Substitutions in a minibinder against a HicB family protein

The target was a HicB family protein from Candidatus Roizmanbacteria, or possibly one domain of it.

Target sequence: METRILNYKIVIEKEKDDFVAYCQVLGLSDYGKTIDQALKRMKDLIKFHVELLTDSGYAVPVEKESSTLITSVEIPVSSSIKFSYV

The starting design was a 63-residue minibinder: QLYWKRVNIPMTLDGKTYTATLIALDDDGNIVAARLRDENGDEFYVRLEKTPDGKYKAIKIFR

The predicted pose of the binder on its target:
């Protein structure tokens, strides 16, 4: 049987004392005390979720190859500007 | 469709109690899968089936 490799984008956010991993395409989230743990749990969850979908006869959502770019810009501002963290 | 929820509840399978840290619910609200943590802190996934008495039985264990 031929093996196929699936790739999913994962976003990790720090929340309080935890890191939370999100996989938007599959609608999954998981957490860990470190980035590595959150990512490992997410990988295991994805593997299990995909197997569960397949065993249940559902199609597995896959990510289309994307031209998405994650980058940043620097905006110089006055040091007297009011800040609000989000 | 499957709905995953973060939980921290006890779950007993084959006479041994685990902590469920994640559950999957079907459209009827039944638990069909879980991530369990044993007494050593090791986690694994199980597929579950609801028995006639309203409890759950593991039908596949992923270690």
């Amino acid at each position: 049987m031929e093996t196929r490799i699936l790739n999913y984008k994962i976003v990790i956010e720090k929340e309080k004392d935890d890191f939370v991993a999100y996989c938007q395409v599959l609608g999954l989230s998981d957490y860990g005390k470190t980035i590595d743990q959150a990512l490992k749990r997410m990988k295991d969850l994805i593997k299990f979720h995909v197997e569960l979908l397949t065993d249940s006869g559902y199609a597995v959502p896959v990510e289309k190859e994307s031209s998405t770019l994650i980058t940043s810009v620097e905006i110089p501002v006055s040091s007297s500007i009011k800040f609000s963290y989000v | 469709q499957l709905y995953w929820k973060r939980v921290n509840i006890p779950m007993t399978l084959d006479g041994k109690t685990y902590t469920a840290t994640l559950i999957a619910l079907d459209d009827d609200g039944n638990i069909v899968a879980a991530r369990l943590r044993d007494e050593n802190g090791d986690e694994f996934y199980v597929r579950l089936e609801k028995t006639p008495d309203g409890k759950y039985k593991a039908i596949k264990i992923f270690r």

The site on the target was largely helical, with nonpolar L45, F48 and L52 lying among H49 and the charged R41, D44, E51 and D55. It extended to the strand residues L28, D30 and Y31. All structures and outcomes described here were computed from a structural model, so they are plausible predictions that have not been checked by measurement.

1. The substitution L2→F made the modelled interaction much stronger than that of the starting design. In the binder's opening loop, leucine had rested against the target's H49 and L52. Phenylalanine left H49, kept L52 and reached L53, S56 and Y58. Its broad ring probably covered this mostly nonpolar patch more fully, and F2 was carried forward.

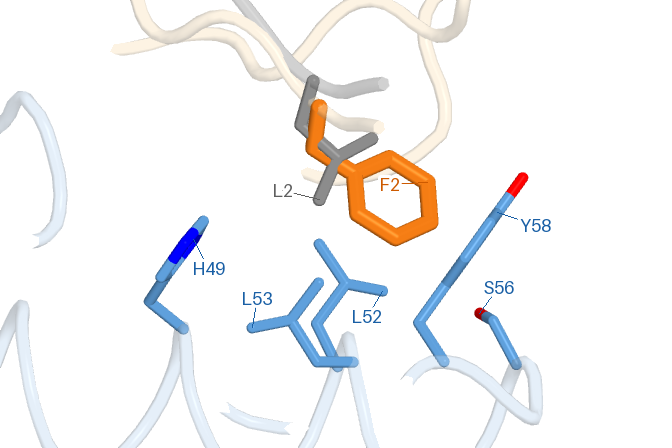
L2→F beside target H49, L52, L53, S56 and Y58, with the old side chain gray, the new one orange and target residues blue. These views use one predicted model apiece and draw its polar contacts as dashes; the text goes by what most predictions agree on, which may be fewer bonds.

2. With F2→H and R47→V, the modelled interaction became much weaker than in the best design so far. The binder could not be placed reliably, leaving its new contacts unknown. Histidine made the ring at position 2 more polar, while valine in strand 5 removed an arginine that had lain against target F48 and L52 and formed a salt bridge with D55. Either could have been responsible.

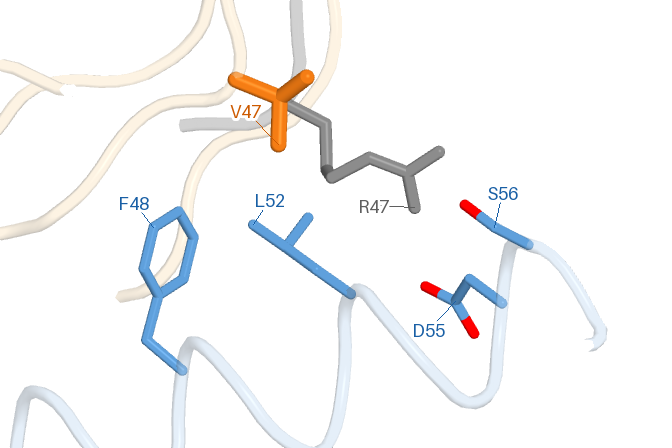
R47→V with target F48, L52, D55 and S56.

3. E43→K weakened the modelled interaction. The glutamate in binder strand 5 had formed a salt bridge with target R41, and lysine put a positive charge beside that arginine instead. Turning attraction into repulsion was the likely cause, although a backbone hydrogen bond from binder Q1 to target Y58 also disappeared.

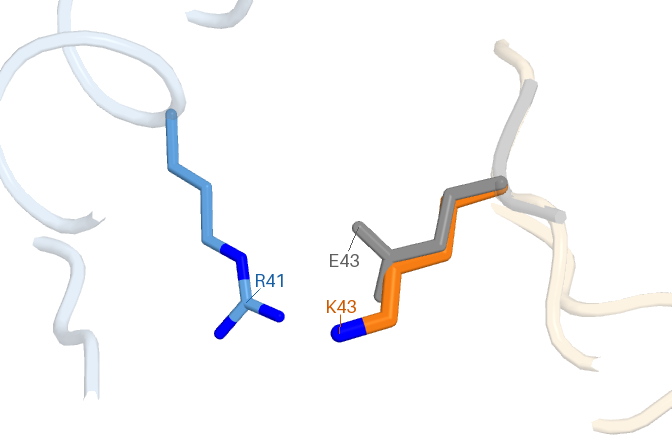
E43→K next to target R41.

4. The variant carrying A24→K had a much weaker modelled interaction. Alanine in binder strand 3 had only grazed target L52, and with lysine no dependable arrangement of the complex emerged. A long, charged side chain may have been hard to accommodate beside that nonpolar residue.

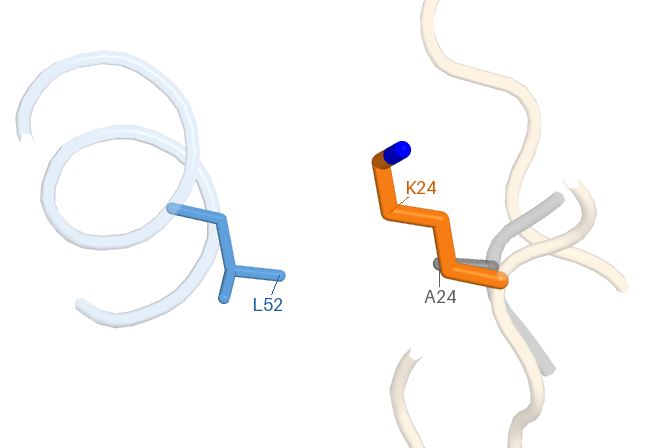
A24→K near target L52.

5. A33→V left the modelled interaction much weaker. Alanine in binder strand 4 had sat against target F48, whereas valine met L52. Binder W4 gained packing against target H49, but binder L22 and Y45 lost target L45, and binder R47 lost target F48. The branched side chain seemed to change how the surrounding sheet was seated.

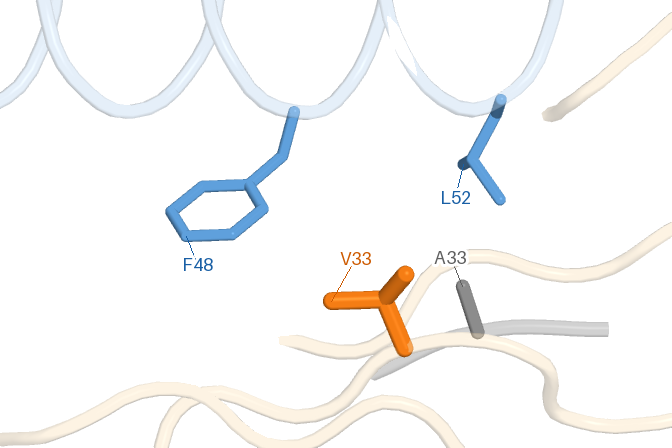
A33→V with target F48 and L52.

6. Together, R6→K and F62→L gave a weaker modelled interaction. Arginine in binder strand 1 had leaned on target Y31, while lysine merely brushed S29, D30 and Y31. In the binder's terminal loop, leucine kept phenylalanine's contact with target F48 and added E51. Arginine's flat charged group suits aromatic rings, so its loss may have mattered, but the substitutions were not tested separately.

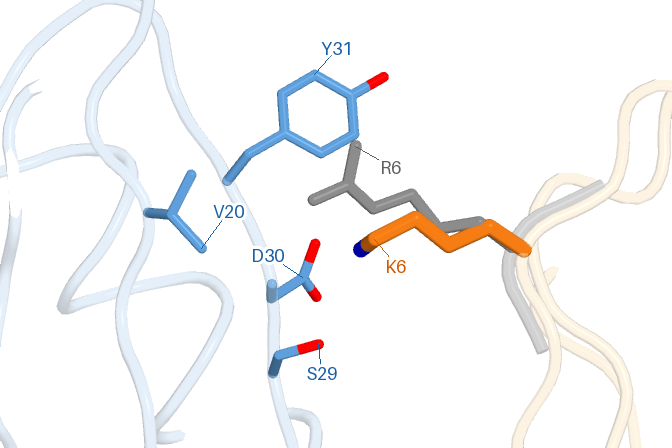
R6→K near target V20, S29, D30 and Y31.

7. When F2→W, R6→I and E43→Q were combined, the modelled interaction got much weaker. No trustworthy pose was found. Tryptophan may have been too bulky for the patch around target L53, isoleucine replaced the arginine lying on target Y31, and glutamine lacked the charge that had paired with target R41. Their individual effects could not be separated.

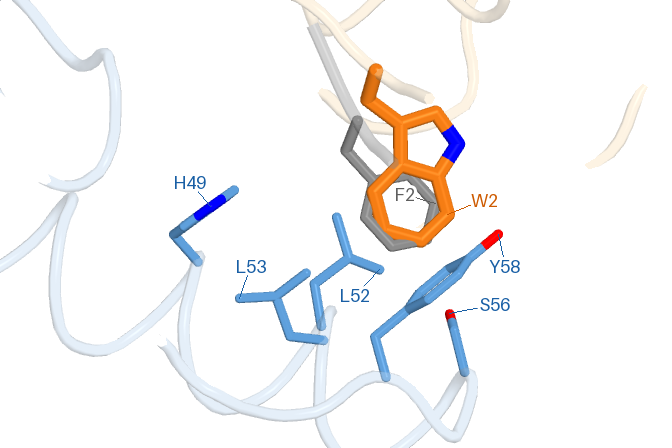
F2→W with target H49, L52, L53, S56 and Y58.

8. Y45→F with F62→K strengthened the modelled interaction. In binder strand 5, phenylalanine lay against target D44, L45 and F48 just as tyrosine had, while the loop lysine gave up target F48 and found no lasting partner. Removing a hydroxyl may have made ring 45 easier to bury, but the contacts did not explain the gain. Both substitutions were kept.

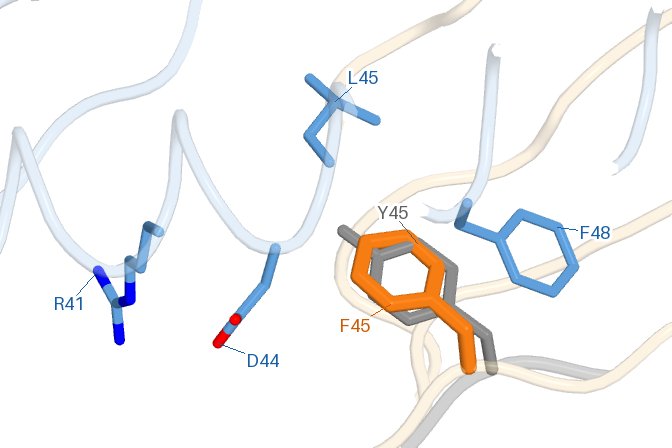
Y45→F among target R41, D44, L45 and F48.

9. A variant with F2→L, R6→Q and L22→I showed a much weaker modelled interaction. Its placement was too uncertain to assign contacts. It altered the ring beside target L53 and Y58, the arginine on target Y31, and the strand 3 leucine against target L45. Reversing the first variant's substitution probably contributed.

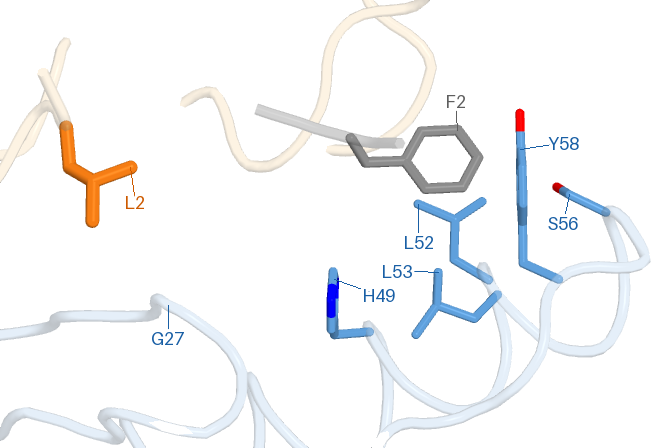
F2→L, laid onto the earlier design's pose, with target H49, L52, L53, S56 and Y58.

10. After Q1→S, N8→D and K50→Q, the modelled interaction was stronger. Serine at the binder's first position preserved the backbone hydrogen bond to target Y58, a bond that needs no particular side chain. Binder positions 8, in a loop, and 50, in strand 5, had no persistent contact with the target before or after. The contacts offered no explanation, and all three substitutions entered the best design so far.

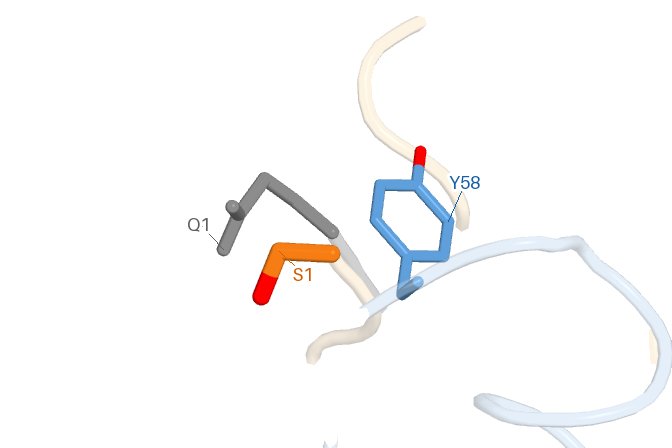
Q1→S beside target Y58.

11. V46→Q, R47→K and L48→V together made the modelled interaction stronger. All lay in binder strand 5. Position 46 still only skimmed target F48, and binder position 48 still had no regular partner. Lysine retained arginine's contact with target L52 and its salt bridge with D55, but left F48. Meanwhile, binder I61 settled against target F48, E51 and L52. That new packing plausibly helped, though no single substitution could be credited. All three were carried forward.

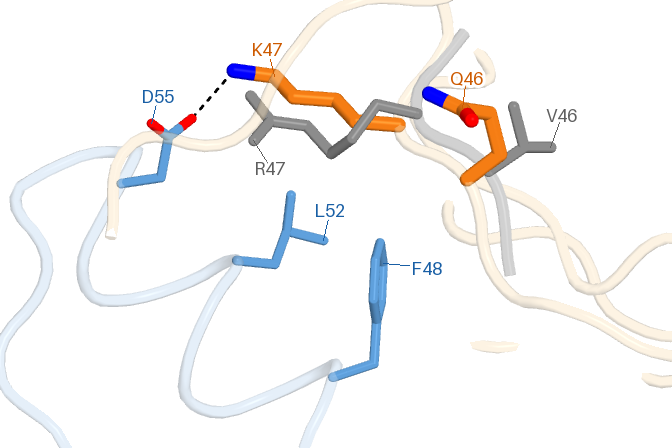
R47→K and V46→Q with target F48, L52 and D55.

12. The combination of F2→H, K47→P and K62→N greatly weakened the modelled interaction. Histidine held target L52 and Y58 but lost L53 and S56. Proline, which fits poorly in strands, gave up target L52 and the D55 salt bridge and scarcely reached F48. Asparagine lacked the backbone hydrogen bond that binder K62 had by then formed with target D55. Binder I61 also came away from target F48, E51 and L52, so several causes were possible.

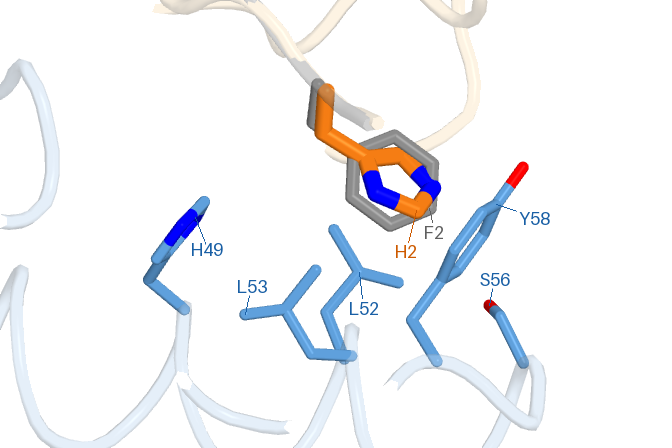
F2→H beside target H49, L52, L53, S56 and Y58.

13. With A33→Q, the modelled interaction was much weaker. Glutamine still touched target F48, and binder W4 gained packing against target H49 and L52. However, binder K47 lost target L52, and binder I61 lost target F48 and E51. As with valine, a larger residue here apparently disturbed the fit of its neighbours.

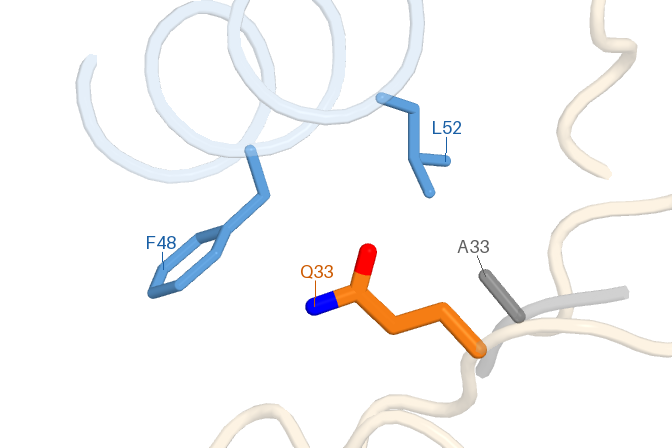
A33→Q near target F48 and L52.

14. F2→L, F45→Y and K47→R, each restoring a starting residue, produced a much weaker modelled interaction. Leucine reached target L52, L53 and Y58 but missed S56. Tyrosine and arginine kept the partners of the residues they replaced, while binder I61 lost target E51. These modest changes did not fully explain so large an effect, which suggested that closeness of fit also mattered.

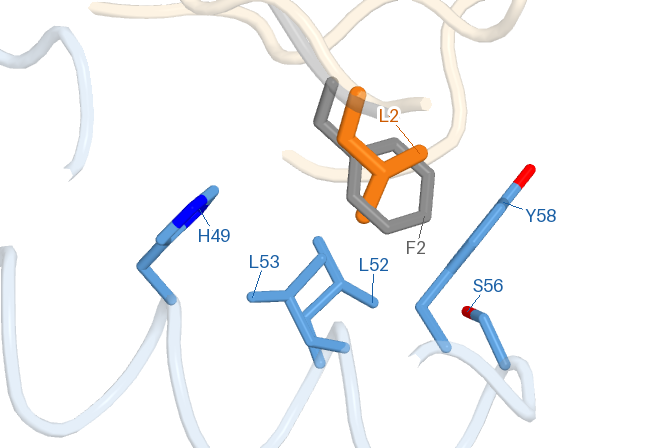
F2→L with target H49, L52, L53, S56 and Y58.

15. Pairing L22→V with Q46→V made the modelled interaction much weaker. The model gave no reliable position for the binder. Valine at 22 may have been too short to reach target L45 as leucine had. Binder Q46 had only lightly touched target F48, but it had arrived in a favorable group of substitutions, so its removal could also have counted.

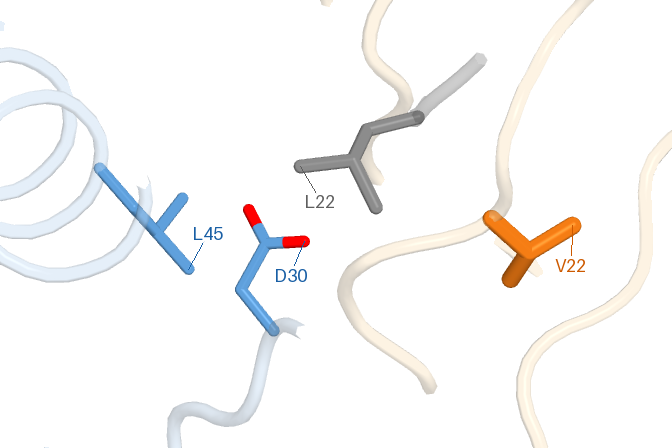
L22→V near target D30 and L45.

16. W4→Y resulted in a weaker modelled interaction. Tryptophan in binder strand 1 had covered target L28, L45 and F48 and hydrogen bonded to H49. Tyrosine kept L28, L45 and the hydrogen bond, and also pressed against H49, but lost F48. Binder I61 lost target L52 as well. The smaller ring system probably could not span the same surface.

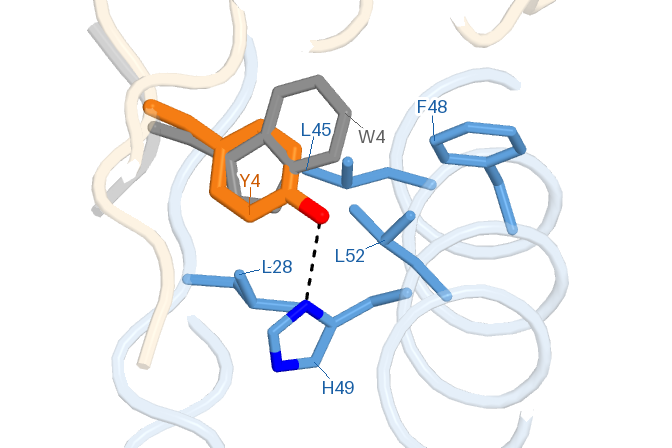
W4→Y among target L28, L45, F48, H49 and L52.

17. With Q46→A, K47→M and K62→E, the modelled interaction got weaker. Alanine, like glutamine, hardly met target F48. Methionine lay along target F48, E51, L52 and D55 but could form no salt bridge. Glutamate touched target F48, lost the backbone hydrogen bond to D55 and brought a negative charge near E51. Binder K60 took up a salt bridge with target D55, yet binder I61 lost target F48, E51 and L52. Repulsion and the lost packing may have outweighed the new contacts.

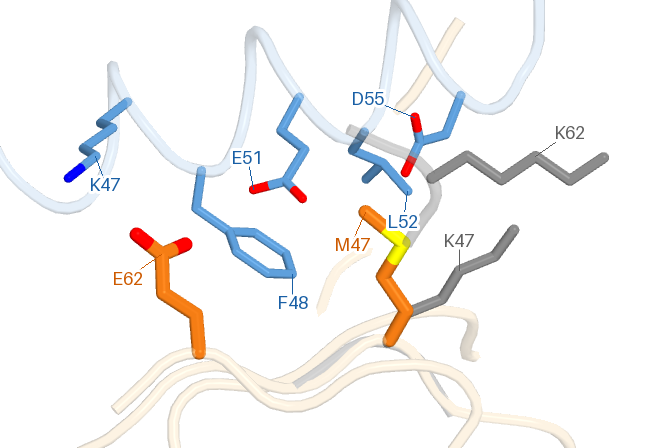
Binder K47→M and K62→E with the target's K47, F48, E51, L52 and D55.

18. W4→L greatly weakened the modelled interaction. Leucine contacted target L28, L45 and H49 but lost both F48 and the hydrogen bond to H49, and binder I61 parted from target E51 and L52. Tyrosine had kept that bond and cost less, suggesting that both aromatic surface and hydrogen bonding were useful here.

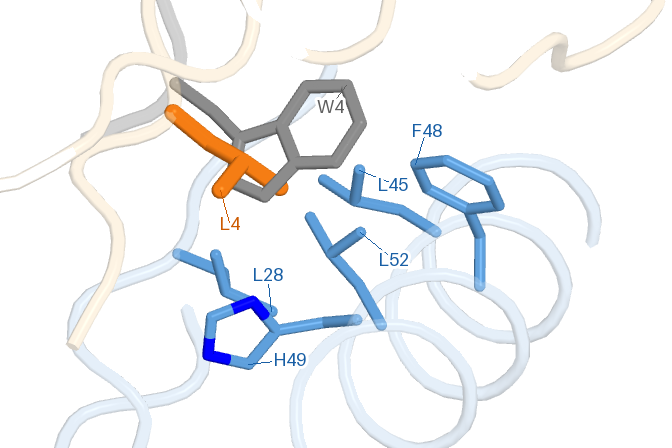
W4→L among target L28, L45, F48, H49 and L52.

19. F2→L together with L22→I gave a much weaker modelled interaction. Leucine at 2 fell back to target H49 and L52, leaving L53, S56 and Y58, while isoleucine at 22 still met target L45. Given the first variant, losing phenylalanine was a likely cause, although a cost from isoleucine's different branching could not be excluded.

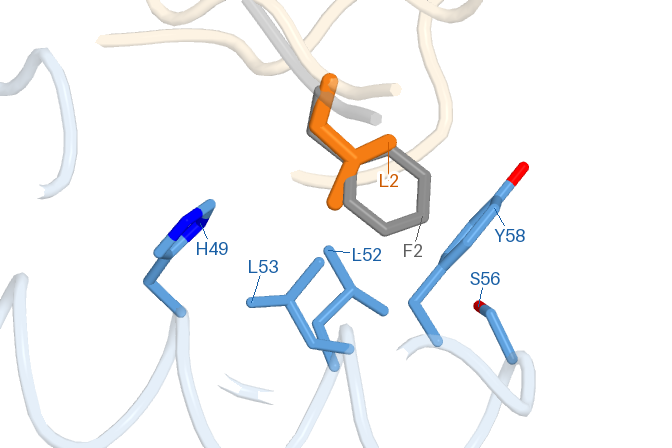
F2→L beside target H49, L52, L53, S56 and Y58.

The best design overall was variant 11, whose modelled interaction was much stronger than that of the starting design and whose interface was predicted with confidence. It carried Q1→S, L2→F, N8→D, Y45→F, V46→Q, R47→K, L48→V, K50→Q and F62→K.

Final sequence: SFYWKRVDIPMTLDGKTYTATLIALDDDGNIVAARLRDENGDEFFQKVEQTPDGKYKAIKIKR

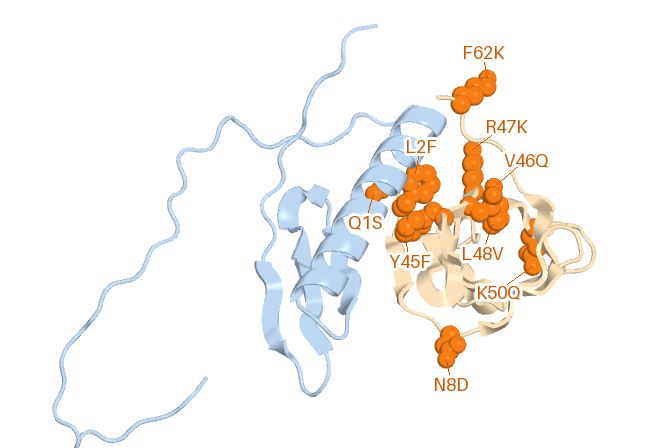
The final complex, with the target pale blue, the binder pale orange and side chains that differ from the start as orange spheres.

The predictions favored a binder that covered the target's nonpolar helical face with closely fitted side chains. The clearest preferences, supported by single substitutions, were phenylalanine at binder position 2 against target L52, L53, S56 and Y58, and tryptophan at 4 across target L28, L45 and F48 with a hydrogen bond to H49. Binder L22, F45 and I61 completed this surface, though their separate contributions were not isolated. Small alanines were favored at binder positions 24 and 33.

Around that core, the predictions favored complementary charges: glutamate at binder position 43 facing target R41 and, less directly shown, a positive residue at 47 facing target D55. The final model also paired binder R35 with target D30, and binder R6 with target D18 and Y31, while binder positions 1 and 62 made backbone hydrogen bonds to target Y58 and D55, respectively. The predictions argued against smaller side chains at binder positions 2 and 4, larger ones at 24 and 33, a positive charge at 43, and substitutions that drew binder I61 away from the target.